# Side-chain swaps in a minibinder against a Flavobacteriales esterase

The starting design was a 66-residue minibinder that lay against an esterase from a Flavobacteriales bacterium with two helices and a strand. All structures and binding effects described here were predicted by computation, not measured.

Target sequence: MRVKLKIPNFFHFETLMKVRVTDLNYGQHMGNDVFLSFAHESRVRYFKTIQMTERNFFGCPLIMVDSIVKYKSQAFLGDEIRIKISVVNCTSHGFQLFYLLKNNQTQIDVAYIQTSMVFYNYDNEKIMPFPKKFKDYLKIKN

Starting binder: SRRERMAEEISEYLRKNPEFREIMKEIKEAIKRGEAEVKKSPDGLRATFIFDGYKIIFPHPKIILS

In silico complex, binder last:
Amino acid sequence: MRVKLKIPNFFHFETLMKVRVTDLNYGQHMGNDVFLSFAHESRVRYFKTIQMTERNFFGCPLIMVDSIVKYKSQAFLGDEIRIKISVVNCTSHGFQLFYLLKNNQTQIDVAYIQTSMVFYNYDNEKIMPFPKKFKDYLKIKN
Amino acid sequence: SRRERMAEEISEYLRKNPEFREIMKEIKEAIKRGEAEVKKSPDGLRATFIFDGYKIIFPHPKIILS
């Protein structure tokens, strides 16, 4: 695929998650859909470290509008996965999160994940420009 | 439904996004070559494309077909 995910040079957050028996597919490895579940858990953990939630992110709800997963290697029961998160590609309505999934014991990359997040108003059902507070936050952190 | 209206709003947003348009161009080319696996959710509001070791999920099949 000519459009490729680029690994960022800096990560804002990391966490560890084990592959559980409920994460396995028919072939006894981590199921393809489970990668996005790991990504979801990890971004909720990340947002918690900055006192945010998906329902209230700098004053606005967030939704995920697309996701891309590049599979690198399989993960198996009991593997410990290190997930590193970077905020990338800010736009007028949101941002993208990049997730590096790596086997913590072998250091082999398991997957690259990118999710596009936008601010959404559930009352009027519209995607919104990202709030000034978030824009100001990004200027300080950069 | 509320889910359908949200999917339409997301579709309109993504249609305006240059990165999304480039990804869709590659997906359409891969479909023409017979190199992409395409799956639709039971409610028809999401499509999954699998090719070249990528899994890409979009929230409305109209985006794919237009």
């Amino acid at each position: 695929m000519r459009v490729k995910l680029k690994i960022p040079n800096f990560f804002h957050f990391e966490t560890l998650m084990k592959v559980r028996v409920t994460d396995l597919n028919y072939g006894q490895h981590m199921g393809n859909d489970v990668f996005l579940s790991f990504a979801h858990e990890s971004r909720v953990r990340y947002f918690k470290t900055i006192q945010m939630t998906e329902r209230n992110f700098f004053g606005c709800p967030l939704i995920m509008v697309d996701s891309i997963v590049k599979y690198k290697s399989q993960a198996f029961l009991g593997d410990e996965i290190r997930i590193k998160i970077s905020v990338v590609n800010c736009t007028s309505h949101g941002f993208q999160l990049f997730y590096l999934l790596k086997n913590n014991q072998t250091q082999i990359d398991v997957a690259y994940i990118q999710t596009s997040m936008v601010f959404y108003n559930y009352d009027n059902e519209k995607i919104m420009p990202f709030p000034k507070k978030f824009k100001d936050y990004l200027k300080i952190k950069n | 439904s509320r889910r359908e209206r949200m999917a339409e709003e997301i579709s309109e947003y993504l249609r305006k996004n240059p990165e999304f348009r480039e990804i869709m161009k590659e997906i359409k080319e891969a479909i023409k070559r017979g190199e992409a696996e395409v799956k639709k959710s039971p409610d028809g509001l999401r499509a999954t494309f699998i090719f070249d070791g990528y899994k890409i999920i979009f929230p409305h099949p109209k985006i794919i077909l237009s």

The binder's third strand paired with target S67, V69 and Y71 through backbone hydrogen bonds. Its first helix covered hydrophobic target residues, including I63, V65, V118 and I127, and formed salt bridges with target E125 and K126. Its second helix met the target's N-terminus. Each mutant was compared with the baseline, the best design up to that point.

## 1. M6E, L14K and Y54A

With M6E, L14K and Y54A, the binder was predicted to bind less tightly. In the third strand, Y54 had packed against target M1, I68 and K70, whereas alanine touched V3 and K70. In the first helix, E6 lost target Y122, and K14 hydrogen-bonded to the backbone of target V65. Reduced hydrophobic contact was a plausible cause, although no swap was isolated.

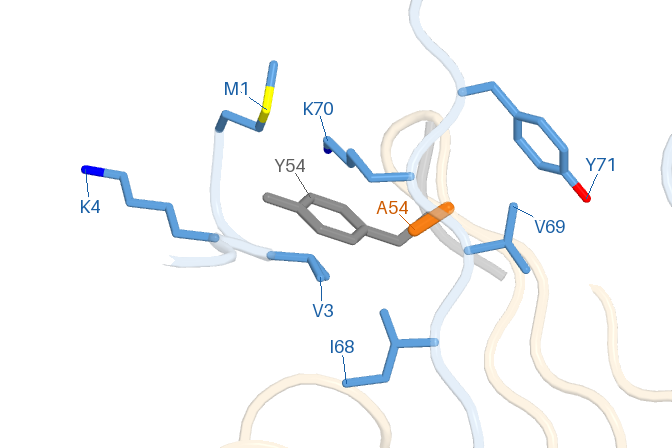
Y54A near target M1, I68 and K70, with the old side chain gray, the new one orange and target residues blue. The close-ups each come from a single predicted structure, whose polar contacts are dashed; the text counts only contacts that most of the models share.

## 2. R5E, E9D and Y13F

R5E, E9D and Y13F pushed predicted binding sharply downward. All lay in the first helix. R5E replaced a salt bridge to target E125 with a probably repulsive pairing of like charges. The shorter D9 lost the salt bridge to target K126 and the backbone hydrogen bond to I127. F13 kept target H93 and I127 but lost V118.

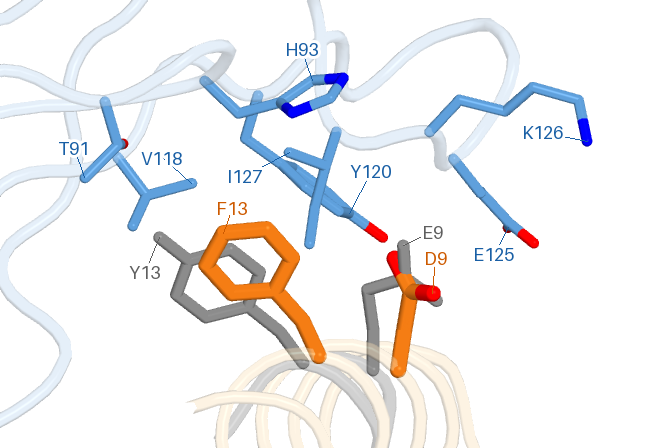
Y13F and E9D beside target H93, V118, K126 and I127.

## 3. E26D and K55L

Introduced together, E26D and K55L were a predicted improvement for binding. In the third strand, L55 gave up lysine's salt bridge to target D33 but added packing against N32 and V69, suggesting that this site suited a hydrophobic side chain. In the second helix, D26 traded a backbone hydrogen bond to target V3 for a salt bridge to target R2. Both swaps entered the baseline.

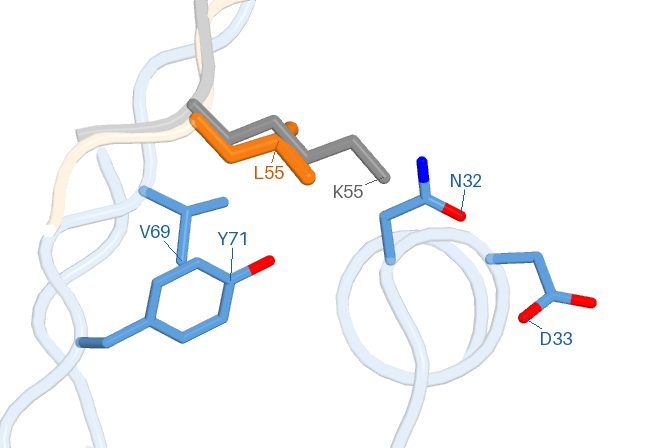
K55L among target N32, D33, V69 and Y71.

## 4. L55N and I56V

The mutant carrying L55N and I56V bound more loosely in the model. N55 hydrogen-bonded to target Y71 but no longer packed against N32 or V69. The smaller V56 kept target I68 and lost M1. The new polar contact apparently did not repay the lost packing along the strand.

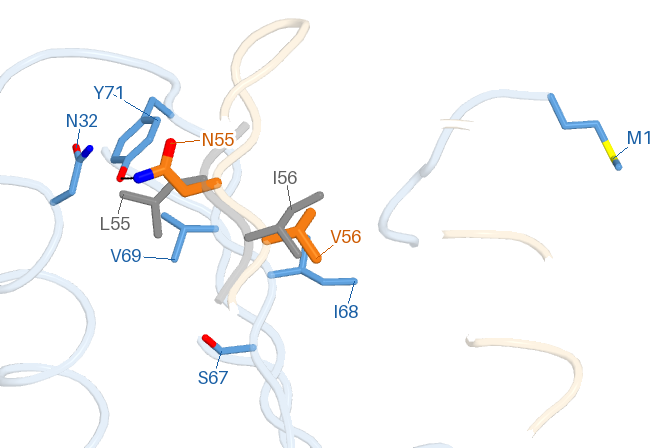
L55N and I56V facing target M1, N32, I68, V69 and Y71.

## 5. I10V

For I10V, the computed verdict was inconsequential. One methyl group shorter, valine stayed against target V65 but no longer reached I63, so that contact seemed dispensable at this first-helix position. The baseline kept isoleucine.

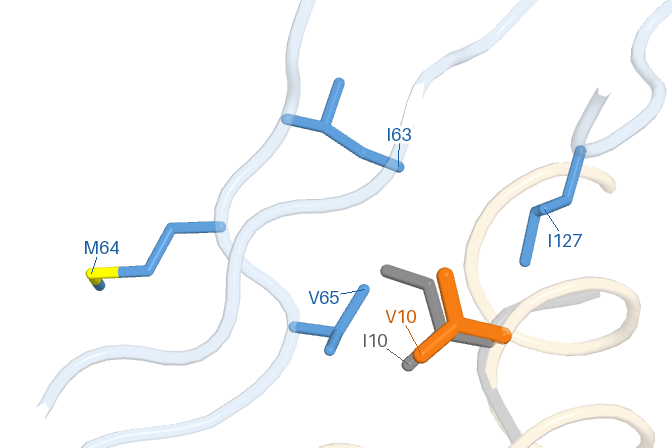
I10V near target I63 and V65.

## 6. M6Q, N17Q and I57V

M6Q, N17Q and I57V appeared beneficial to predicted binding. Q6 kept target I63 and Y120 but lost Y122. V57 preserved the backbone pairing with target S67 while losing L36, and loop position 17 had no lasting contact before or after. Binder L14 settled against target V65, but the contacts did not clearly explain the gain. All three swaps were carried forward.

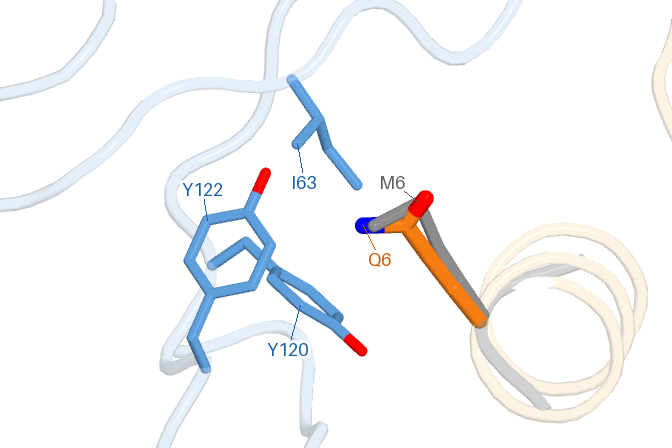
M6Q beside target I63, Y120 and Y122.

## 7. E9A and D26E

With E9A and D26E, the binder was expected to bind about as tightly as the baseline. A9 lost the salt bridge to target K126 and the hydrogen bond to I127. E26 exchanged the salt bridge to target R2 for a backbone hydrogen bond to V3. Either the lost contacts mattered little or the changes offset each other. Neither swap was kept.

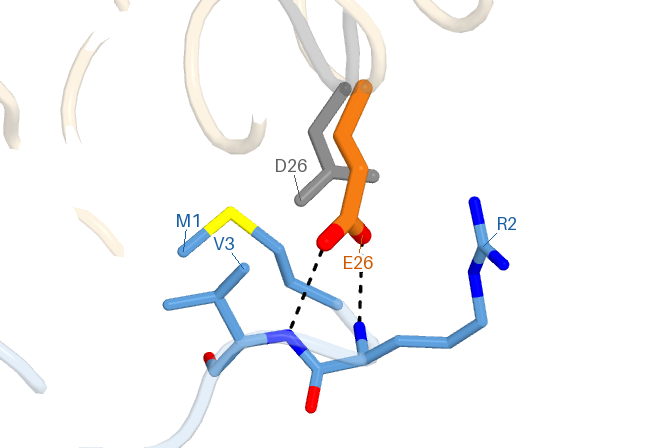
D26E against target M1, R2 and V3.

## 8. R5K, E19P and K25H

R5K, E19P and K25H drove modelled binding far downward. Although still positive, K5 did not sustain the salt bridge to target E125. P19 lost glutamate's contacts with target V3 and Q96, and H25 added a hydrogen bond to target R2, while binder D26 and E29 lost their salt bridges to it. The loss at position 5 may have contributed, as may a proline-induced shift of the second helix.

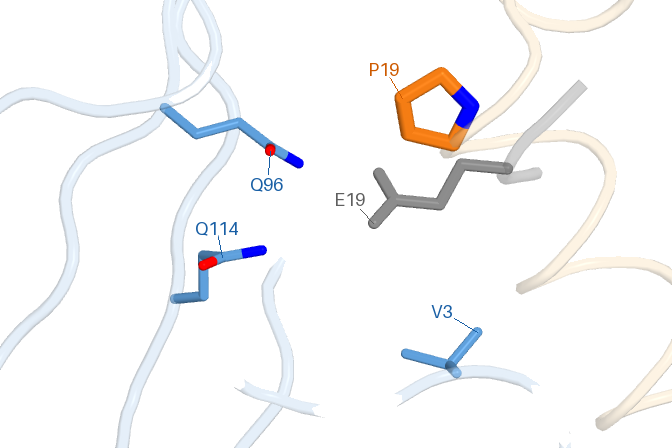
E19P near target V3, Q96 and Q114.

## 9. L14Q, D26W and Y54V

L14Q, D26W and Y54V were a predicted setback for binding. Q14 replaced packing on target V65 with hydrogen bonds to its backbone and to D66. W26 left target M1 and R2 for V3, and V54 only grazed I68 and K70. As in mutant 1, a polar residue at 14 and a smaller one at 54 came together, so their effects could not be separated.

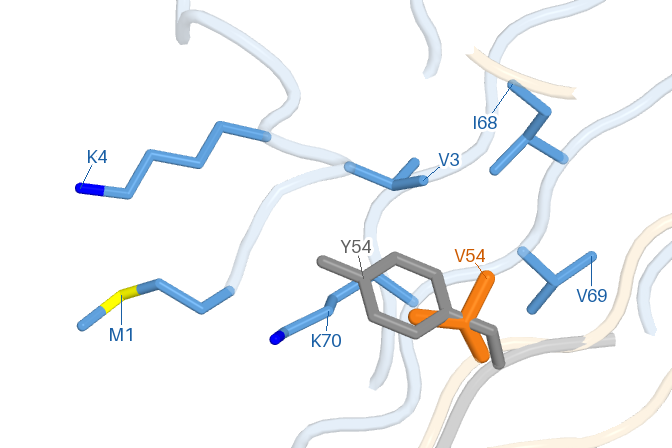
Y54V beside target M1, I68 and K70.

## 10. E19Y, E22D and I50L

The E19Y, E22D and I50L mutant bound much like the baseline in the model. In the second helix, Y19 exchanged target V3 and Q96 for hydrogen bonds to D66 and S116, while the shorter D22 lost its salt bridge to target R2. Position 50, in the second strand, stayed at the fringe of the interface. The new bonds brought no evident net gain, and the baseline stood.

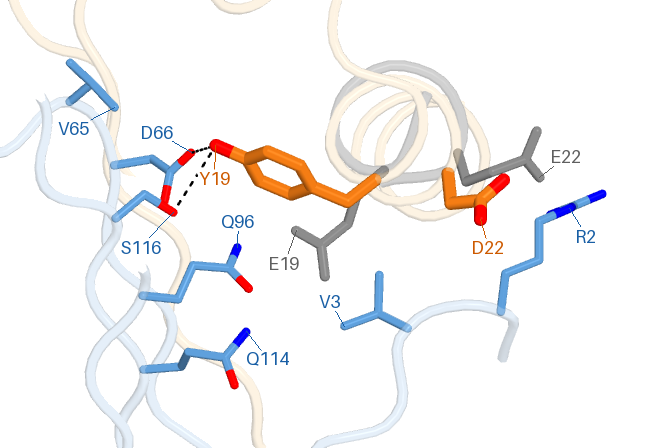
E19Y and E22D with target R2, V3, D66, Q96 and S116.

## 11. E19D

For E19D, the computed verdict was beneficial. The shorter aspartate gave up target V3 and Q96 and made no lasting contact of its own. Elsewhere, binder Y13, L14 and V57 gained packing on target V65, D66 and S67, respectively, while binder I23 lost target M1. The benefit was therefore probably indirect, perhaps through better seating of the first helix and third strand. E19D joined the baseline.

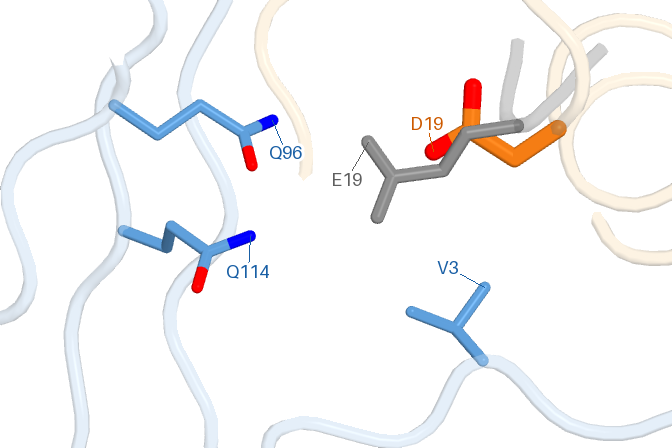
E19D near target V3, Q96 and Q114.

## 12. Y13I and D52E

Y13I and D52E appeared strongly detrimental to predicted binding. I13 touched target H93 and I127 but lost tyrosine's packing on V65 and V118. In the loop before the third strand, E52 gained hydrogen bonds with target M1 and K70. The smaller, branched isoleucine probably covered the hydrophobic patch less well, although it was not tested alone.

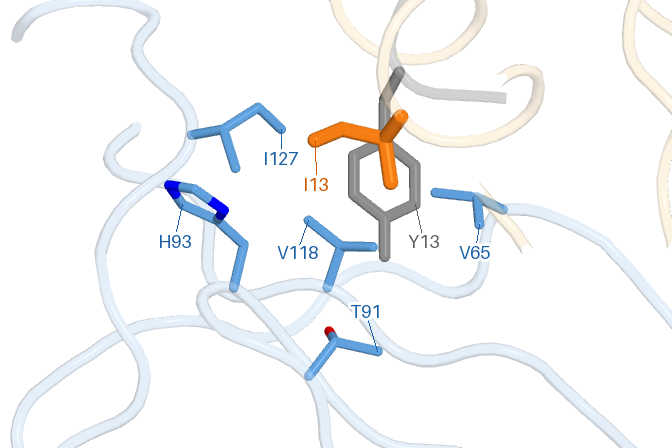
Y13I among target V65, H93, V118 and I127.

## 13. E9M

With E9M, the binder was predicted to bind about as tightly as before. Methionine packed on target I127 but could form neither the salt bridge to K126 nor glutamate's backbone hydrogen bond. Together with mutant 7, this suggested that those polar contacts were dispensable, perhaps because water competed for them. The baseline kept E9.

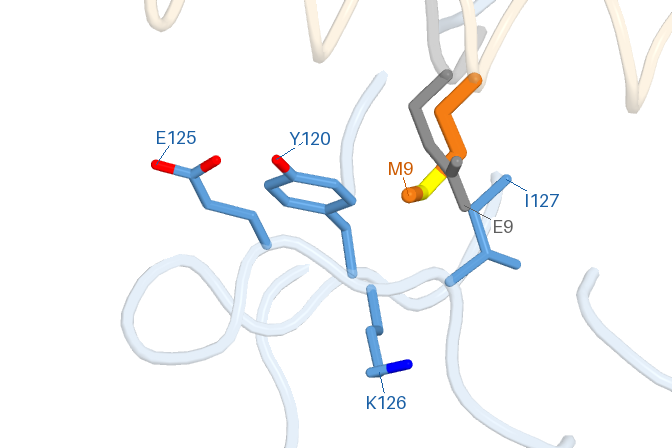
E9M beside target K126 and I127.

## 14. Y13F, I56L and P59W

Y13F, I56L and P59W pushed expected binding steeply downward. F13 kept target V118 and I127 but exchanged V65 for H93. In the third strand, L56 added packing on target M1 and W59 on V65, while binder Q6 and L14 lost target I63 and D66, respectively. Either removal of the tyrosine hydroxyl or the bulk of W59 could have shifted the first helix.

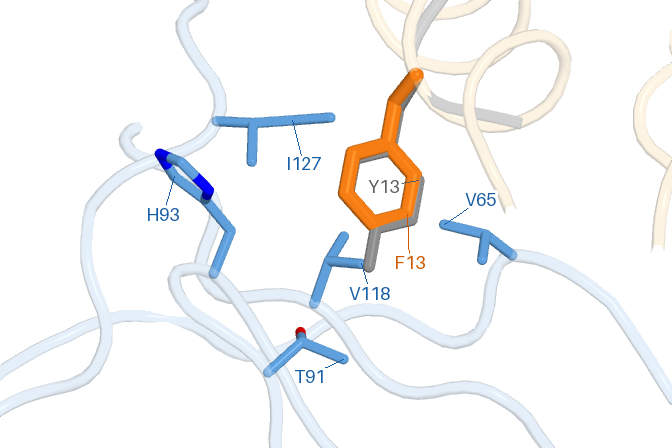
Y13F among target V65, H93, V118 and I127.

## 15. R2K, Q6Y and V57S

In this binder, R2K, Q6Y and V57S were a modelled setback. Binder K2, like the arginine, only brushed target E125, and Y6 reached the same target residues as glutamine, I63 and Y120. S57 retained the backbone pairing with target S67 but lost the packing against it. Serine favors strands less than valine does, which may have contributed.

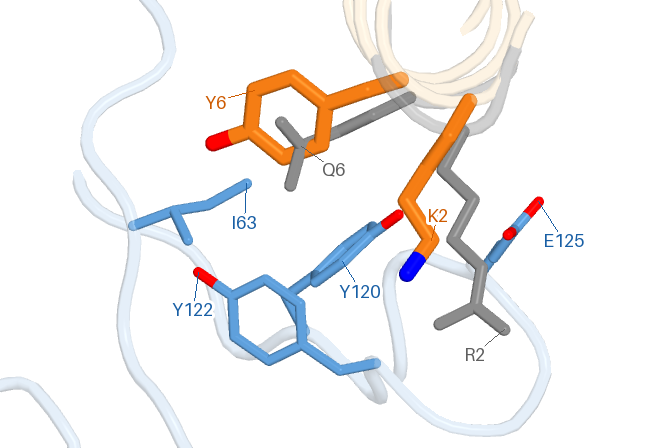
Q6Y and R2K near target I63, Y120, Y122 and E125.

## 16. E9S, E22K and D26E

The E9S, E22K and D26E mutant was predicted to bind far more loosely. S9 only skimmed target K126 and I127, while K22 and E26 gained contacts with target V3. The first helix seemed to shift: binder R5 lost its salt bridge to target E125, and Q6 left target I63 and Y120 for H93 and P129. Because D26E and other swaps at position 9 had been tolerated, suspicion fell on K22, which placed a positive charge near target R2, or on the combination.

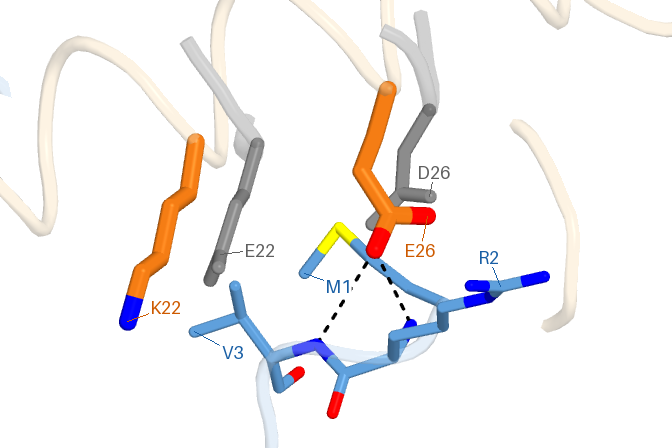
D26E and E22K beside target M1, R2 and V3.

## What the target wants from a binder

The best design was mutant 11, which carried M6Q, N17Q, E19D, E26D, K55L and I57V. Its predicted binding was far better than that of the start, and its interface was modelled with confidence.

Final binder: SRRERQAEEISEYLRKQPDFREIMKDIKEAIKRGEAEVKKSPDGLRATFIFDGYLIVFPHPKIILS

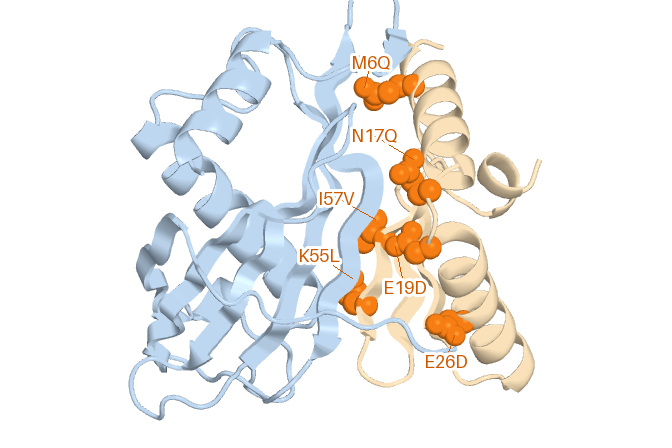
The final complex, with the target pale blue, the binder pale orange and side chains that differ from the start as orange spheres.

The predictions favored a binder strand paired with target S67, V69 and Y71, with aromatic Y54 against target I68 and K70 and aliphatic L55, I56 and V57 alongside. In the first helix, they favored Y13 and L14 over the hydrophobic patch around target V65, R5 opposite target E125, and Q6 against target I63 and Y120. Every mutant that replaced R5 or Y13 fared far worse, although each carried other swaps. In the second helix, aspartate was favored at 19, the only gain traced to a single swap, and an acidic residue at 26 suited target R2. Position 9 tolerated methionine, and position 10 tolerated valine.

With the same caution about combined swaps, the predictions argued against shrinking Y54, placing polar residues at 14, 55 or 57, and introducing proline at 19, lysine at 22 or tryptophan at 26 or 59. Mutants that traded packing for new hydrogen bonds generally fared no better than the baseline.